Mutating a minibinder against a DUF4825 domain-containing protein

The target is a DUF4825 domain-containing protein from Bacillales.

Target sequence: MKKISRYICFSMLMLLLLNGCGFNNGGNNSSSQDIFQHKGSVIGDNSAVINIIGQLQRNQEFEELSLETKEKPYGMSLTYGNIDSNITEKEYKEMAIYNATFLFALIDNAEWITFNFDDKYKIDRSQLQDWYDEDLNKFTNEEELETFVQKTIDENKINQLFTKS

Starting binder sequence: DNITVKLERLPDGNKLPTYTDTEKGKSISILIRPDDEEVDYSKFEGKPDEFQRKAFEAFKSLLQ

The predicted pose of the binder on its target:
Amino acid sequence: MKKISRYICFSMLMLLLLNGCGFNNGGNNSSSQDIFQHKGSVIGDNSAVINIIGQLQRNQEFEELSLETKEKPYGMSLTYGNIDSNITEKEYKEMAIYNATFLFALIDNAEWITFNFDDKYKIDRSQLQDWYDEDLNKFTNEEELETFVQKTIDENKINQLFTKS
Amino acid sequence: DNITVKLERLPDGNKLPTYTDTEKGKSISILIRPDDEEVDYSKFEGKPDEFQRKAFEAFKSLLQ
Repeated sequence: MKKISRYICFSMLMLLLLNGCGFNNGGNNSSSQDIFQHKGSVIGDNSAVINIIGQLQRNQEFEELSLETKEKPYGMSLTYGNIDSNITEKEYKEMAIYNATFLFALIDNAEWITFNFDDKYKIDRSQLQDWYDEDLNKFTNEEELETFVQKTIDENKINQLFTKS
Repeated sequence: DNITVKLERLPDGNKLPTYTDTEKGKSISILIRPDDEEVDYSKFEGKPDEFQRKAFEAFKSLLQ
């Protein structure tokens, strides 16, 4: 009876789906280096912050992290060395936006970030969220946030974040 | 600044991270070799204090 055979197949498939959904064998996360495992961290969690930085753009040029967590608003400074002469000012600004977006989305109480390259680029959480018109703590996974950042980055839009005096 | 983590990349390919609490004036450094899979804490005897634990966790993150 073909009808009975279909029910048996459905039962076995449902068992596989239940095992996959409740199974830790990769069903929870398809990536072993999911940066969003650090979502909800606080800035005082030094290892989480450093782990995030190690997954962001230009991590190989990272040299120094300074955390300012004595008084609010809490923030951090990131220093990068070995500046490649082929990197334009526009590319540094885009990197700063990309890295700050991920840091703010993952670290709940970080309010500002200063990036030290040849120049200094400070990004405030409130200013960045106004620029995006989005609350960054709403993002739940890396692909969602990456897609959002790439869609929003525009040469003309990024200059609105950085004052040109 | 309360906490600073500086990563020195040495010419021999080793890394020398330094974890500093600038208010307490405490610093700790440990040499990390290119083929190290874990941070070697053997020179620190006894139970690590809170400062040492935070530094060790930061250094572990630098291996990744």

Every structure and binding effect described here is predicted by computation, not measured.

Relative to the starting design, p.Leu7Ile/p.Lys60Glu leaves the predicted association with the target about the same. Position 7, in the binder's first strand, hydrogen-bonds to target Glu63 through the backbone, which either residue can do. Isoleucine adds contact with target Phe62 and Glu63, to no evident benefit. Position 60, in the binder's helix, makes no lasting target contact with either charge.

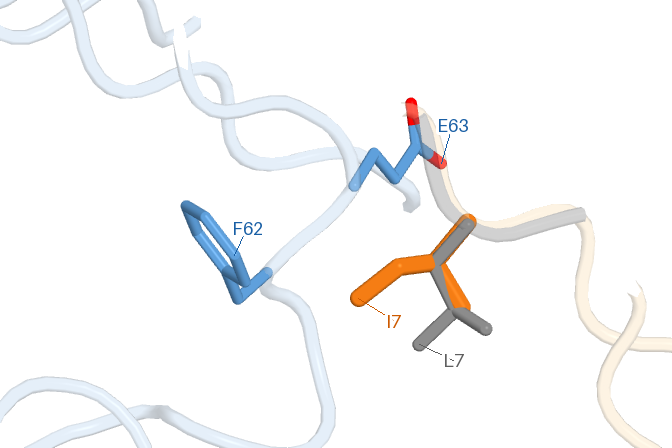
p.Leu7Ile beside target Phe62 and Glu63, with the old side chain gray, the new one orange and target residues blue. Only one of the repeated predictions is pictured each time, with dashes for its possible hydrogen bonds; the text follows the consensus of the predictions, so the two can differ.

With p.Lys6Ala/p.Leu62Phe, the binder is expected to bind about as tightly. Strand position 6 only grazes target Glu63 and Glu64 before and after, while phenylalanine at helix position 62 rests against target Ile50 as leucine does. The binder moves somewhat, and its Ile3 stops packing against target Leu67. The starting design remains the current lead.

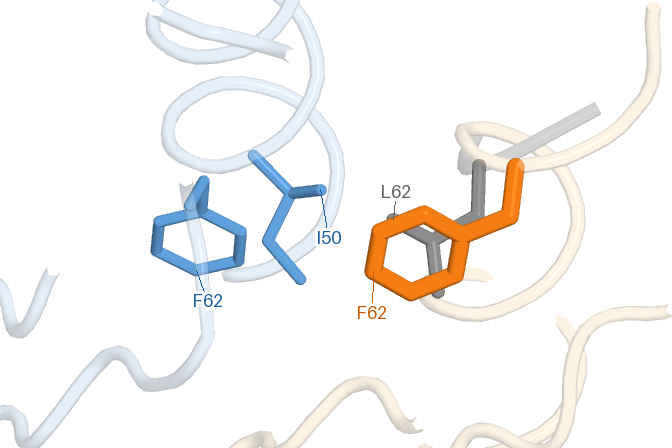
p.Leu62Phe near target Ile50 and Phe62, with the old binder overlaid on the new pose.

For p.Asp1Ser/p.Val5Ile, the predicted consequence is a gain in binding. At the binder's N-terminus, Ser1 forms a backbone hydrogen bond to target Thr69, where aspartate only brushes target Leu67. Ile5 keeps valine's backbone bond to target Leu65 and its contact with target Ile50, and also reaches target Asn46. Its extra carbon may fill the space between the target's strand and helix, though either mutation could be responsible. Binder Ile3 loses its packing against target Leu67, but this variant becomes the current lead.

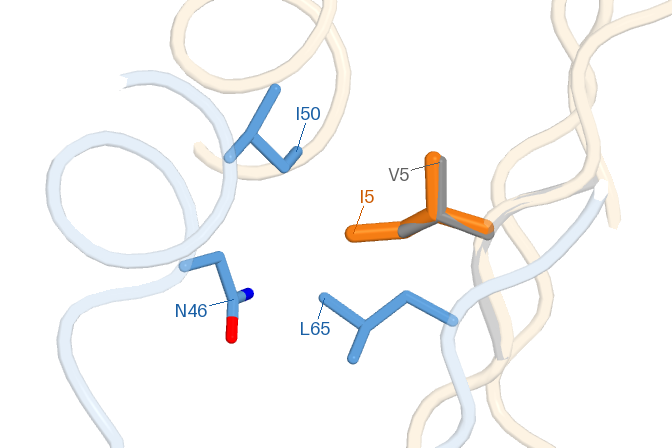
p.Val5Ile among target Asn46, Ile50 and Leu65.

As a result of p.Arg9Phe/p.Glu57Gln, predicted affinity decreases. Arg9, in the binder's first strand, hydrogen-bonds to the backbone of target Asn59, Gln60 and Phe62. Phenylalanine has no side-chain donors and only skims that region. Helix position 57 hardly meets target Ser47 with either residue, so losing the arginine is the likelier cause.

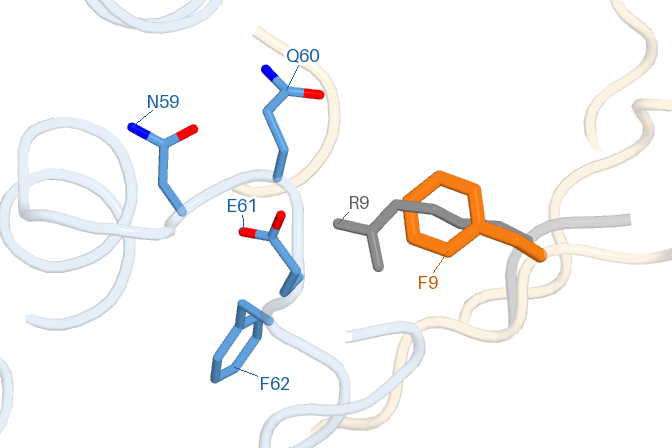
p.Arg9Phe beside target Asn59, Gln60, Glu61 and Phe62.

The p.Glu45Ser/p.Lys60Glu variant is predicted to be about as good a binder as the current lead. Neither loop position 45 nor helix position 60 of the binder stays in touch with the target, before or after, which probably explains the tolerance. The mutations are not kept.

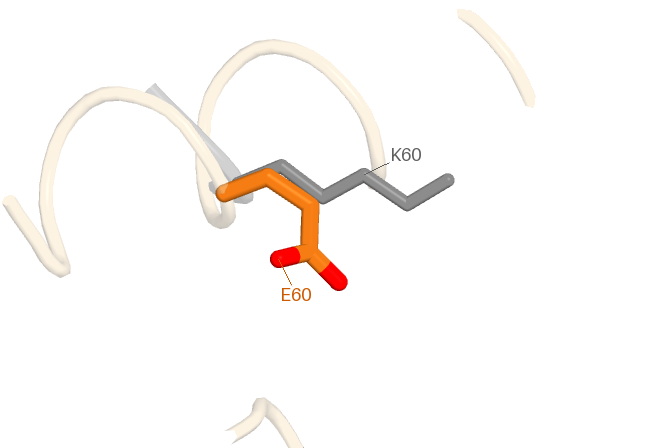
p.Lys60Glu, with no target residue close enough to draw.

Relative to the current lead, p.Ile5Leu/p.Ala58Leu weakens the modelled association. Binder Leu5 keeps the backbone bond and the contact with target Ile50 but no longer reaches target Asn46. In the helix, Leu58 presses against both residues, where alanine only grazes Ile50. Binder Ile3 regains target Leu67, but binder Ser61 and Leu62 lose their packing against the target helix. The bulkier residue at 58 may prop the helices apart, although the change of shape at 5 could also contribute.

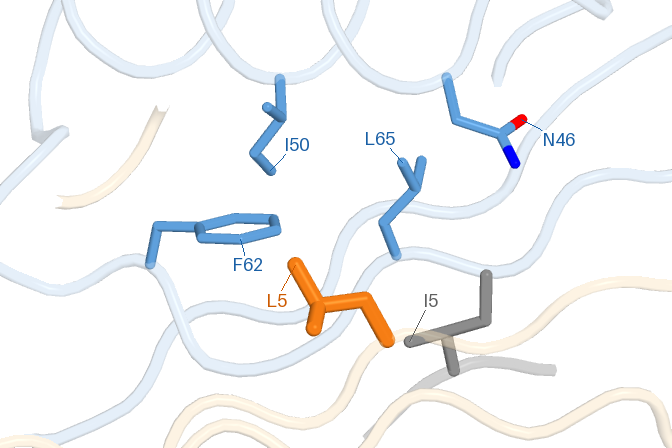
p.Ile5Leu among target Asn46, Ile50, Phe62 and Leu65.

With p.Lys6Arg/p.Glu57Lys, the binder is expected to bind roughly as tightly as the current lead. Binder Arg6, like lysine, only brushes target Glu63 and Glu64, forming no salt bridge despite the opposite charges. Binder Lys57 settles against target Ser47, and binder Glu37 picks up a contact with target Ile4. These additions bring no clear advantage, and the lead stands.

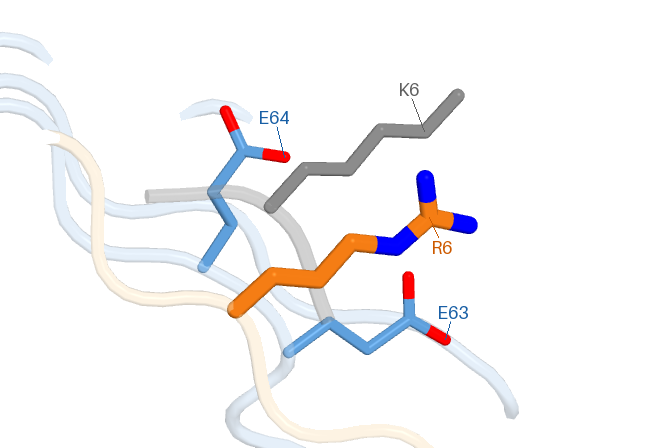
p.Lys6Arg beside target Glu63 and Glu64.

The computed consequence of p.Arg9Val/p.Gln64Arg is a loss of binding. Valine, short and nonpolar, gives up all the contacts of binder Arg9 with target Asn59, Gln60 and Phe62. At the binder's C-terminus, Arg64 just reaches target Gln33 and Asn51, where glutamine has no stable contact. Binder Ser61 gains a hydrogen bond to target Asn51, apparently too little to make up for Arg9.

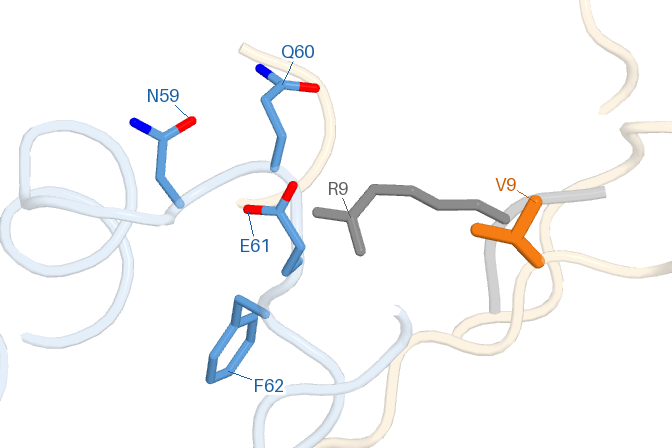
p.Arg9Val beside target Asn59, Gln60, Glu61 and Phe62.

As a result of p.Pro17Leu/p.Lys60Glu, predicted affinity increases. Neither position has a lasting target contact before or after, so direct contacts do not explain this. The binder repositions, its Lys6 comes to lie against target Glu64, and its Arg9 loses the bond to target Asn59. Position 17 is in the binder's second strand, where leucine offers a backbone NH that proline lacks and might steady the sheet. Glu60 brings no gain in two earlier pairings, which points toward Leu17 without proving it. Both enter the current lead.

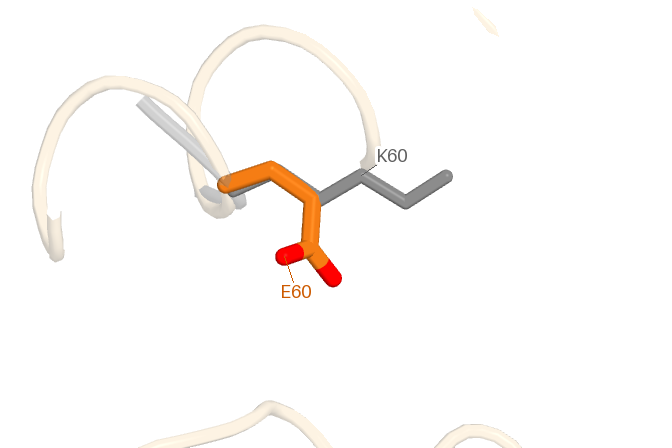
p.Lys60Glu, with no target residue within drawing range.

The p.Lys24Leu/p.Ser61Ala variant is predicted to be a better binder than the current lead. Loop position 24 stays clear of the target. Helix residue Ala61 gives up serine's hydrogen bond to target Ser47 but still nestles against Ser47 and Ile50; alanine favors helices and suits a nonpolar neighbor. The binder also resettles along the target's strand. Binder Asn2 gains hydrogen bonds to target Leu67 and Thr69, binder Ser1 switches its bond from target Thr69 to Glu68, and binder Thr4 loses its bond to target Ser66. The two mutations cannot be credited separately, and both are carried forward.

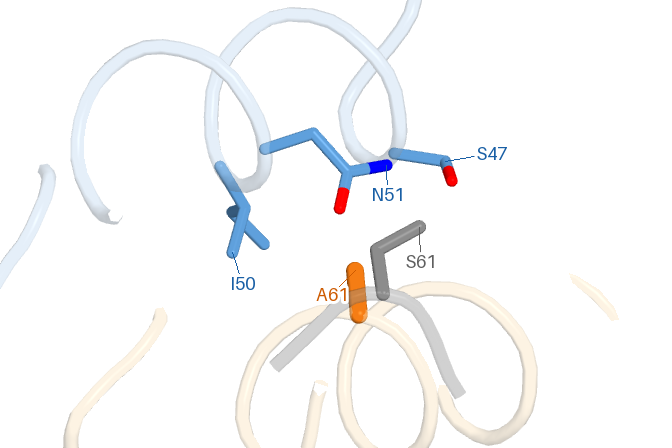
p.Ser61Ala beside target Ser47, Ile50 and Asn51.

Relative to this new lead, p.Ile3Leu/p.Glu57Asn does not appreciably alter the predicted association. Binder Leu3, the same size as isoleucine, preserves both the backbone bond and the side-chain packing with target Leu67. Binder position 57 still only skims target Ser47. Binder Ser1 adds a hydrogen bond to the Leu67 backbone, but the lead is unchanged.

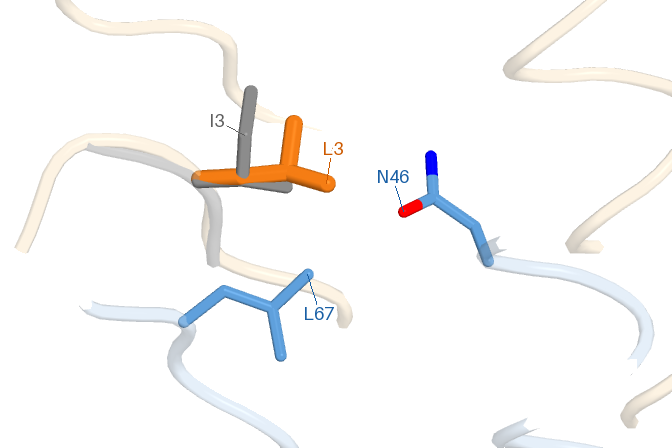
p.Ile3Leu near target Asn46 and Leu67.

With p.Asn2Asp/p.Ile3Phe, the binder is expected to bind far less tightly. The contacts do not show why. Binder Asp2 retains asparagine's bonds to target Leu67 and Thr69 and adds one to the backbone of target Lys70, while binder Phe3 still bonds to and leans on Leu67. The binder moves, and its Thr4 regains target Ser66. The ring may be too bulky here, or the new charge may be unwelcome near target Glu68.

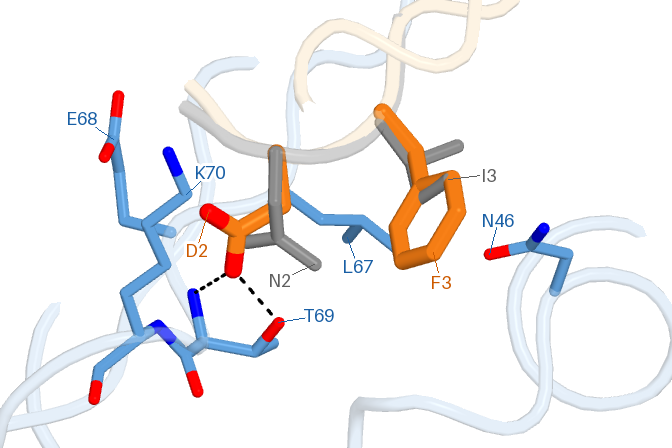
p.Asn2Asp/p.Ile3Phe near target Asn46 and Leu67 through Lys70, with the old binder overlaid on the new pose.

For p.Ile3Trp/p.Thr4His, the predicted consequence is a large loss of binding. Binder Trp3 keeps its hold on target Leu67 and extends to target Asn46, while binder His4 adds target Ser66 to threonine's contact with Glu64. Binder Ile5, however, loses Asn46, as though crowded out by the indole. Both variants with an aromatic residue at 3 fare badly, suggesting a size limit, although each carries a second mutation.

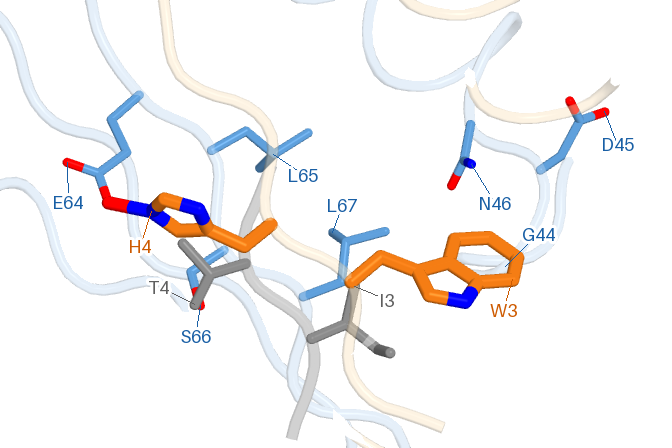
p.Ile3Trp/p.Thr4His beside target Gly44 through Asn46 and Glu64 through Leu67.

As a result of p.Lys6Tyr/p.Tyr19Ala, predicted affinity decreases sharply. Binder Tyr6 lacks lysine's contact with target Glu64. In the binder's second strand, Ala19 cannot supply tyrosine's hydrogen bond to target Asn46, and the whole binder docks differently. Position 6 accepts alanine and arginine in earlier variants, so removing the Tyr19 ring is the stronger suspect.

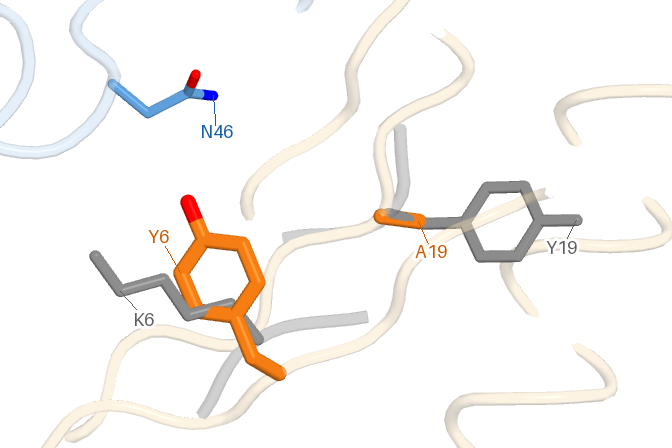
p.Lys6Tyr/p.Tyr19Ala with target Asn46, the old binder overlaid on the new pose.

The p.Glu23Leu/p.Ala61Pro variant is predicted to bind about as well as the current lead. Loop residue Leu23 still touches target Lys70 but cannot form glutamate's salt bridge, and helix residue Pro61 keeps target Ile50 while losing Ser47. The binder slides, and its Leu7, Arg9 and Lys15 gain contacts with target Phe23 or Asn24, which may compensate. Binder Ile5 and Tyr19 both let go of target Asn46, so the Tyr19 hydrogen bond alone seems dispensable; the ring may matter more as structural support. The variant is not kept.

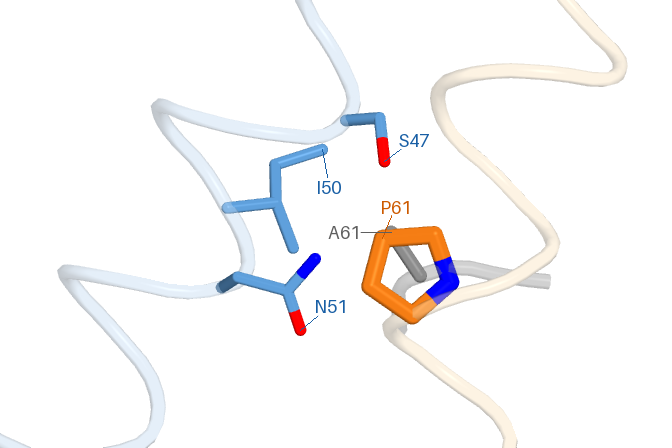
p.Ala61Pro beside target Ser47, Ile50 and Asn51.

Relative to the current lead, p.Ile3Val/p.Arg9Phe weakens the predicted association. The shorter binder Val3 keeps its backbone bond to target Leu67 but loses the side-chain packing. Binder Phe9 forfeits the bonds to target Gln60 and Phe62 and, as the binder shifts, only brushes target Phe23 and Asn25. Either loss could account for the result.

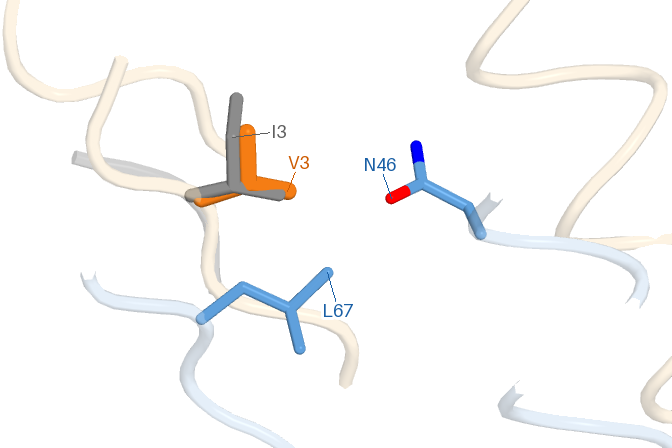
p.Ile3Val near target Asn46 and Leu67.

The best design overall is p.Asp1Ser/p.Val5Ile/p.Pro17Leu/p.Lys24Leu/p.Ser61Ala/p.Lys60Glu. It is predicted to bind far better than the starting design, with a confidently modelled interface.

Final binder sequence: SNITIKLERLPDGNKLLTYTDTELGKSISILIRPDDEEVDYSKFEGKPDEFQRKAFEAFEALLQ

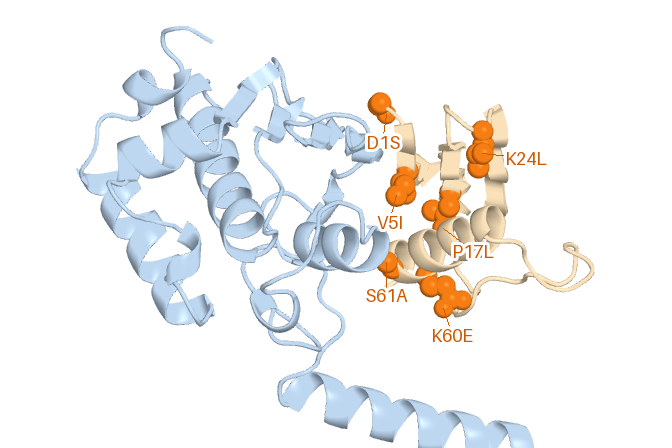
The final complex, with the target pale blue, the binder pale orange and side chains that differ from the start as orange spheres.

The predictions favor a binder whose first strand pairs with the target's strand, through backbone bonds from binder positions 2, 3, 5 and 7 to target Leu67, Leu65 and Glu63. They favor medium aliphatic side chains along it: isoleucine or leucine at 3 against target Leu67, and isoleucine at 5 against target Asn46, Ile50 and Leu65. Binder Ser1 and Asn2 secure one end near target Glu68 and Thr69, and Arg9 donates hydrogen bonds to the target's Gln60 and Phe62 backbone at the other. Binder Tyr19 is worth keeping beside target Asn46. In the binder's helix, a small residue at 61 and leucine or phenylalanine at 62 cover target Ile50, while positions 57 and 60 appear permissive. Leu17 and Leu24 accompany gains without touching the target.

The predictions argue against aromatic residues at binder position 3, nonpolar replacements for Arg9, alanine at 19, and leucine at 5 and 58 together. Because every variant carries two mutations, these single-position preferences remain inferences.